Fitting a nanobody to NimR

How can a nanobody's loops satisfy a surface where charged side chains mingle with hydrophobic ones and exposed backbone? The target is NimR, a bacterial helix-turn-helix transcriptional regulator. All structures and binding changes here are computed, not measured in the lab.

Target: MDELPRPVHARSKSLPGGARKPWHAHPWGQLTYAIKGVLMVRTLHGTFLTPPQWAVWIPPGIEHEVITSVRTERRNFFVDPARVSWTDTVCRVLEVTAFMRELIRVVAALPVEYEEDGPDGRLVQVFLDQLVRLREVAFSLPMPVTPALFDLCSELLRRPDDHRSVGDIARAIGMSERTLARVFQRETGLSFRDWRVRLKLMMSVETLEESRNVTRTAFDCGYDSLSAFIAAYKRQFGHTPGEFLKSLEQ

Starting nanobody: QVQLVETGGGLVQTGGSLRLSCKASGRTLSDGIMGWFRQAPGKERDFVAKIILNSGRTTYADSVKGRFTISRDNASNMVYLLMNNLKPEDTAVYYCAAPELFGRGLEGAEEVSYWGQGTQVTVSS

This is the structural model for those sequences.
């Protein structure tokens, strides 16, 4: 595609686990959003993970690759850089509001060559206005560099509820527990346990929607108390698990 | 455990400048968010500035925009607040602040999990 057909060009795609779009760049900005699953966006400046209901903004001209570890339902929006005032070269992880989620759904369904001077064009302008207002979150989850640990973490993205002990995991990747702990902490800044708890928290939105059980979700994420989970969930997502469930009922 | 230690406060005349420093320990600063809050006498702790450590993107309270600059040196685990054109209303205890690891942000004091001990800045007329 040599030019955008319109200021915003949407594409929807279902990607299998283990899919990889190799390093590439394009002259327009990109908002990529996971309805389901987790996207991994790698750049020279870092790796960005999006759980469901978060998005990554990829600045124009930035080399990146996209990797999925699980089946992922993705929405991509290619954006004319003249329409967004952001000029820096580092990806942004954006918290998608309920209103922005609906705009994503509706804009993704527009014709490729929607009428710019009519209702569809005004809807796209509202989408762009909301995009630049989204709250940036600091980051999601760091990934290790050592290939065996990277592959382990990628597997855990697919199966967050892996029941193996740390000892069994370490043996499976050819490390002692002591070596795994030391290298993992060095490369990610987190203990392996804390990393896994964090991953489960990030994935908990999908789990909570399916089970409708806040207490069970809390313990599945590795929290020892419901109040600790609720506090962590609210810090992560800006609302309580209970508030999220109520929003599903309308 | 994360510990934050501020330095660089002091007495300065109106229109003067100071640079505050915050040394973080117990966590690598290449990821996450750090910020500064201040507490004037009889007031609550108010947001001053924040920086996203991996991108360097900054946000400022309206009252300090154009006068204050937050920056970081990830290699040294340092965050700085350069304060120019100081006014008497900038008089406060300044606190370095961080959320819990992977906290979503630092929009207000309620999101802070780690505070420094504070450093006094006094701006005389």
């Amino acid at each position: 595609m040599d030019e955008l057909p319109r200021p915003v060009h949407a594409r929807s795609k279902s990607l299998p686990g283990g899919a990889r779009k190799p390093w590439h760049a394009h002259p327009w900005g990109q908002l990529t959003y996971a309805i389901k699953g987790v996207l991994m966006v790698r750049t020279l400046h870092g790796t960005f993970l999006t759980p469901p209901q978060w998005a990554v903004w990829i600045p124009p001209g930035i080399e990146h690759e996209v990797i999925t570890s699980v089946r992922t339902e993705r929405r991509n929006f290619f954006v004319d850089p003249a329409r967004v005032s952001w000029t820096d070269t580092v990806c942004r992880v954006l918290e998608v509001t309920a209103f922005m989620r609906e705009l994503i759904r509706v804009v993704a369904a527009l014709p490729v060559e929607y009428e710019e001077d009519g209702p569809d064009g005004r809807l796209v302008q509202v989408f762009l206005d909301q995009l630049v207002r989204l709250r940036e979150v600091a980051f999601s989850l760091p990934m290790p560099v050592t290939p065996a640990l990277f592959d382990l973490c990628s597997e855990l993205l697919r199966r967050p509820d892996d029941h193996r002990s740390v000892g069994d995991i370490a043996r499976a990747i050819g490390m002692s527990e002591r070596t795994l702990a030391r290298v993992f902490q060095r490369e990610t800044g987190l203990s392996f346990r804390d990393w896994r708890v964090r991953l489960k928290l990030m994935m908990s939105v999908e789990t909570l929607e399916e089970s409708r059980n806040v207490t069970r979700t809390a313990f599945d994420c590795g929290y020892d108390s419901l109040s600790a989970f609720i506090a962590a969930y609210k810090r992560q997502f800006g609302h309580t698990p209970g508030e999220f469930l109520k929003s599903l009922e309308q | 455990q994360v510990q934050l230690v501020e330095t660089g406060g002091g007495l300065v005349q109106t229109g003067g400048s100071l640079r505050l420093s915050c040394k973080a320990s117990g966590r690598t600063l290449s990821d996450g968010i750090m910020g500064w809050f201040r507490q004037a006498p009889g007031k609550e702790r108010d947001f001053v500035a924040k920086i996203i450590l991996n991108s360097g993107r900054t946000t400022y309270a309206d009252s300090v925009k154009g006068r204050f600059t937050i920056s970081r040196d990830n290699a040294s685990n340092m965050v700085y607040l350069l304060m120019n054109n100081l006014k008497p209303e900038d008089t406060a205890v300044y606190y370095c602040a961080a959320p819990e690891l992977f906290g979503r942000g630092l929009e207000g004091a309620e999101e802070v999990s780690y505070w420094g001990q504070g450093t006094q800045v006094t701006v005389s007329s």

Numbering is sequential along each chain, not an antibody scheme. Substitutions are always in the binder, and the baseline is the best design so far.

1. Q: Predict the effect of R57N/E100H/F102V/L106A on complex formation. A: It is predicted to be strongly disfavoured. Binder Arg57 (CDR2) had salt bridges to target Asp88 and Glu136, while Phe102 (CDR3) lay against target Leu190 and Arg198. Positions 100 and 106 hardly made contact. Losing charge and bulk plausibly hurts, but no reliable pose emerges.

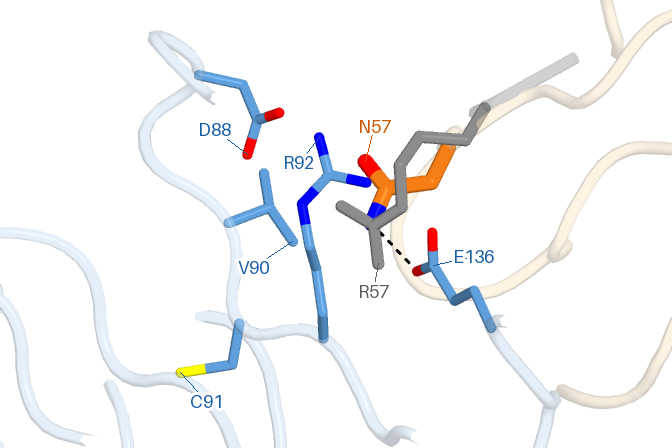
R57N (old side chain gray, new orange) near target Asp88, Arg92 and Glu136 (blue). Dashes in these pictures mark polar contacts in a single prediction; the text counts only contacts that most of the models share.

2. Q: Does G32D/S55P reduce binding? A: Yes, sharply, by prediction. Binder Gly32 (CDR1) grazed target Ala138, and Ser55 (CDR2) rested on target Val90. Replacing glycine and introducing proline both restrict the backbone, which may distort these loops; the variant cannot be confidently placed.

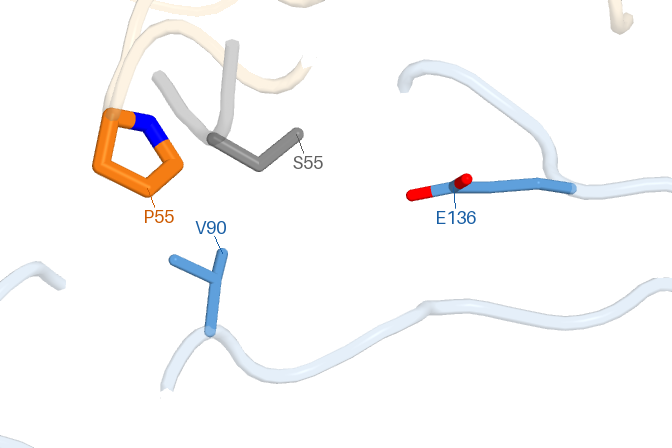
S55P near target Val90 and Glu136.

3. Q: G32Q/E111D: good idea or bad for binding? A: Bad; predicted binding drops. Binder Glu111 (CDR3) paired with target Arg135. Aspartate keeps the charge but shortens the reach, while glutamine adds bulk beside target Ala138. Without a dependable pose, either could be responsible.

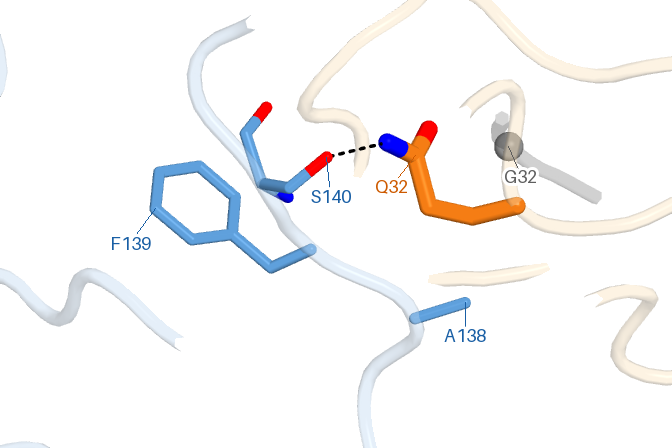
G32Q near target Ala138, Phe139 and Ser140.

4. Q: Does R57T/F102L bind more tightly than the baseline? A: No, far less tightly in the prediction, and its placement is uncertain. Leucine keeps position 102 hydrophobic, but threonine cannot reproduce Arg57's salt bridges. As in trial 1, both positions change, so blaming the lost arginine remains an inference.

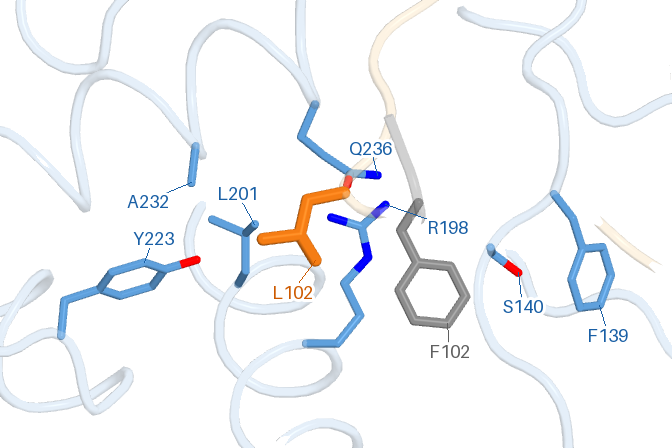
F102L, laid onto the earlier pose, near target Phe139, Arg198 and Gln236.

5. Q: How will R104A/E107D affect complex formation? A: It is predicted to be essentially unaffected. In CDR3, Ala104 gives up arginine's salt bridge to target Glu95 and its packing along target residues 235–238, but also removes a positive charge near target Arg135. These effects may cancel. Asp107 preserves the salt bridge to Arg135. The starting design remains the baseline.

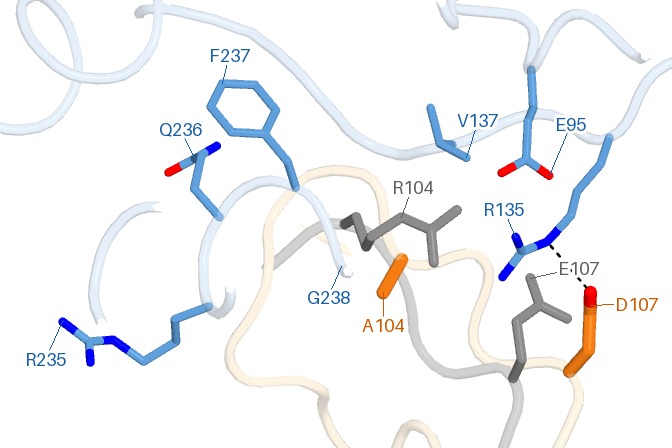
R104A/E107D near target Glu95, Arg135 and Arg235.

6. Q: Does R104A/G105P weaken binding? A: No, predicted binding increases. Where Gly105 only brushed target Arg135, proline packs against it and Val137. The pose shifts: binder Asp31 pairs with target Arg198, and binder Lys50 and Gly103 hydrogen-bond to target backbone, although Glu107 loses its salt bridge. Since trial 5 also had Ala104, proline plausibly makes the difference, perhaps by stiffening CDR3. This becomes the baseline.

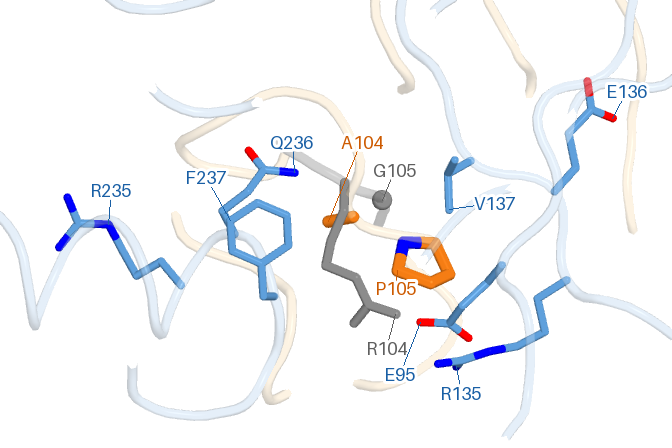
R104A/G105P near target Glu95, Arg135 and Val137.

7. Q: Is F102L/G103V a good idea for binding? A: No; predicted binding plunges. Leu102 keeps phenylalanine's packing on target Phe139 and Gln236 but leaves Arg198 and Met202. Val103 touches target Val137, yet lacks glycine's backbone hydrogen bond to Ala138. The binder shifts, losing the Lys50 bond and bringing its Arg27 near target Arg235, a possible repulsion.

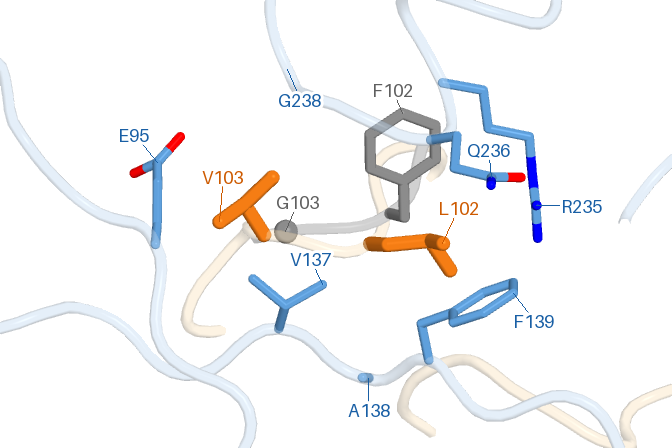
F102L/G103V, with the old binder laid onto the new pose, near target Val137, Ala138 and Phe139.

8. Q: Does L101N/F102L bind more tightly than the baseline? A: Yes, more tightly, as modelled. Binder position 101 moves from target Gln236 to Arg235, Phe237 and Gly238, a partly polar patch that may suit asparagine. Leu102 packs on target Phe139 and Arg198 and forms backbone hydrogen bonds with Ala138 and Phe139, while Gly103 loses its own. Leucine is therefore acceptable here in some combinations. Both substitutions join the baseline.

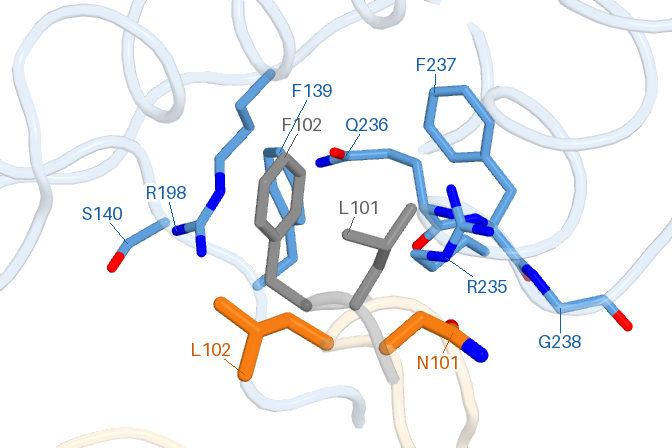
L101N/F102L near target Phe139, Arg198 and Arg235.

9. Q: Predict how I52F/S55T affects complex formation. A: It is expected to be heavily disfavoured. In CDR2, Phe52 retains isoleucine's contacts with target Glu136 and Ala138, while Thr55 moves from target Val90 to Phe48. The added bulk may force the accompanying shift, which breaks binder Arg57's salt bridge to Asp88 and its hydrogen bond to Val90.

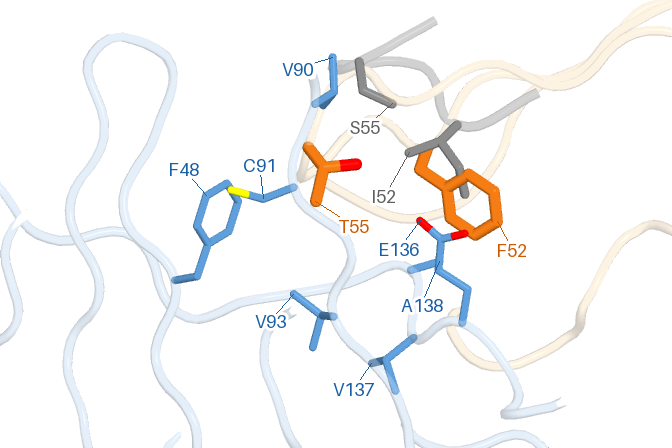
I52F/S55T near target Phe48, Val90, Glu136 and Ala138.

10. Q: Does D31F/G103F reduce binding? A: Yes, a large loss is predicted. Binder Asp31 (CDR1) sat loosely by target Arg198, and Gly103 skimmed target Trp54, Val137 and Phe237. One ring removes a complementary charge and the other may not fit, though no trustworthy pose confirms this.

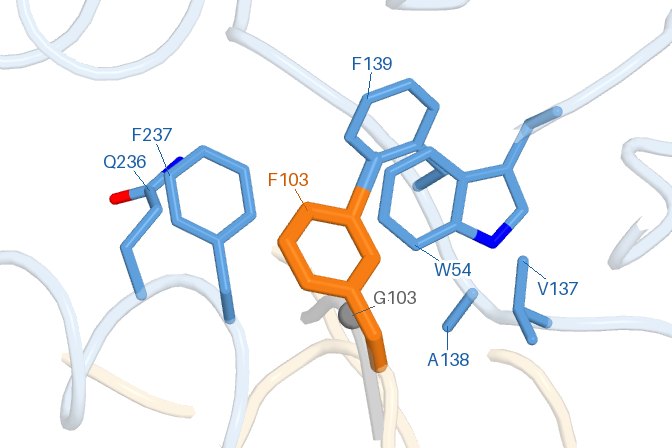
G103F near target Trp54, Val137 and Phe237.

11. Q: G32M/E111Q: good or bad for binding? A: Bad; computed binding falls steeply and the pose becomes uncertain. Glutamine cannot keep binder Glu111's salt bridge to target Arg135, and methionine may crowd target Ala138. Their effects cannot be separated.

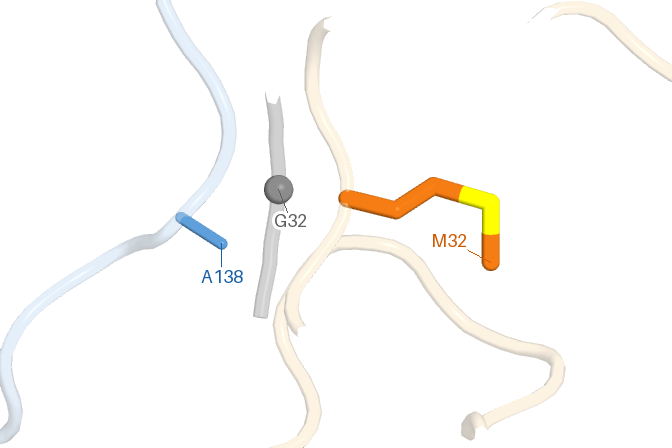
G32M near target Ala138.

12. Q: Does G32A/S55E/N101Y/E107S bind more tightly than the baseline? A: No, much less tightly, by prediction. The variant adds a methyl beside target Ala138, a charge by Val90 and a ring by Arg235, and removes an acid near Arg135. With no convincing pose, the cause stays unresolved.

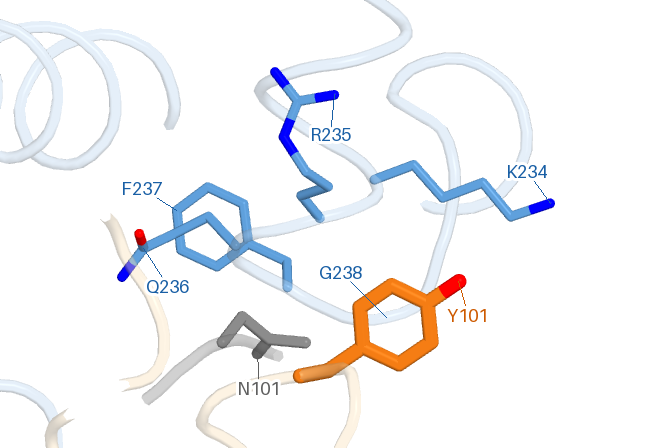
N101Y near target Arg235, Phe237 and Gly238.

13. Q: What does G32R/L102D do to complex formation? A: It is predicted to be disfavoured. Binder Asp102 gains a salt bridge to target Arg198 but surrenders leucine's packing and backbone bond with Phe139. Binder Arg32 hydrogen-bonds to target Ser140, yet puts positive charge against Arg198. The new polar contacts apparently do not cover these costs.

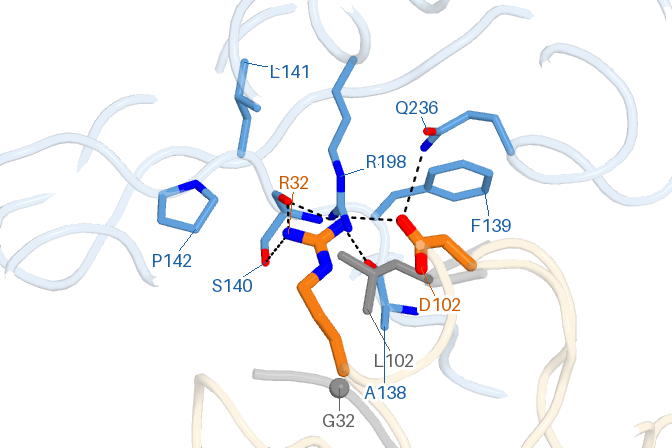
G32R/L102D near target Phe139, Ser140 and Arg198.

14. Q: Does S30V/I52F/S55T/G103V weaken binding? A: No, it is predicted to strengthen it. Unlike serine, which had no steady partner, Val30 (CDR1) packs on target Pro142, Gly189 and Leu190. Val103 nestles against target Glu95, Arg135, Val137 and Phe237; Phe52 touches Glu136, and Thr55 meets Phe48 and Cys91. The pose shifts, costing binder Lys50 and Arg57 their bonds to target backbone. Three of these substitutions featured in losing trials 7 and 9, so their value seems to depend on context, possibly the new Val30 contact. All four enter the baseline.

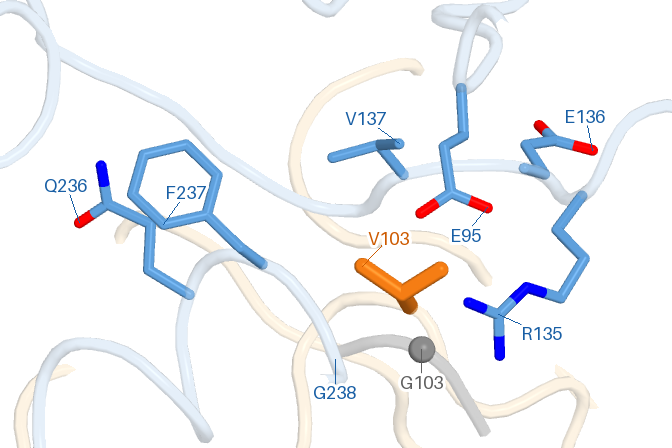
G103V, with the old binder laid onto the new pose, near target Glu95, Arg135, Val137 and Phe237.

15. Q: Is F52I/N101L good for binding? A: No; predicted binding drops. Restored Ile52 regains target Ala138, and Leu101 trades target Arg235 for Lys234. Binder Glu100 gains a salt bridge to Arg235, but binder Asn54 loses its bond to Val137's backbone, Thr55 leaves Cys91 and Val103 leaves Phe237. These scattered losses may outweigh the gains.

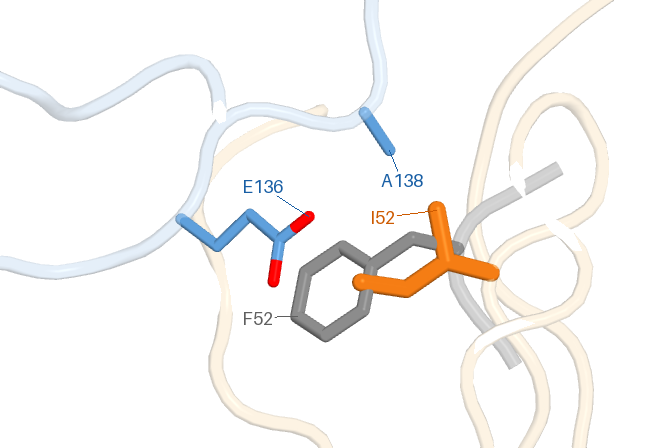
F52I near target Glu136 and Ala138.

The best design comes from trial 14 and carries S30V/I52F/S55T/L101N/F102L/G103V/R104A/G105P. Its interface is confidently modelled, and it is predicted to bind far better than the start.

Final nanobody: QVQLVETGGGLVQTGGSLRLSCKASGRTLVDGIMGWFRQAPGKERDFVAKIFLNTGRTTYADSVKGRFTISRDNASNMVYLLMNNLKPEDTAVYYCAAPENLVAPLEGAEEVSYWGQGTQVTVSS

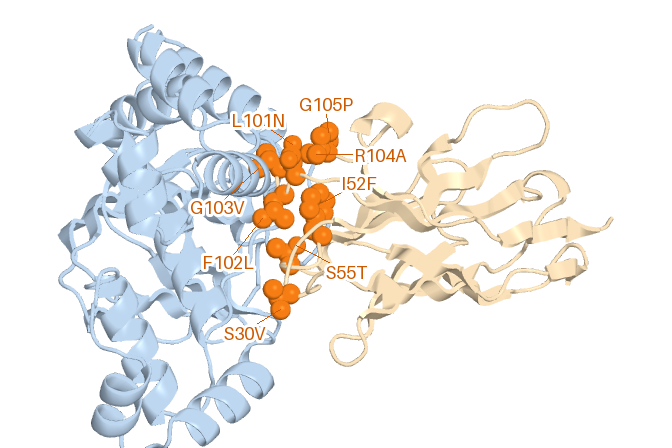
The final complex, with the target pale blue, the binder pale orange and changed side chains as orange spheres.

What does NimR want? The predictions favour backbone hydrogen bonds along target residues 137–140, supplied by binder Asp31, Gly32, Asn54 and Leu102. Complementary charges flank them: binder Arg57 for target Asp88 and Glu136, and binder Asp31 for target Arg198. Modest hydrophobic side chains suit binder positions 30, 102 and 103, facing target Leu190, Phe139 and Phe237 respectively. Ala104/Pro105 and a polar Asn101 are favoured in CDR3, while Phe52/Thr55 pays off only alongside Val30/Val103.

The predictions discourage replacing Gly32 or Arg57, putting a charge at 102, or placing aromatic rings at 31 and 103. Because every trial combines substitutions, these preferences are firmer for combinations than for any single residue.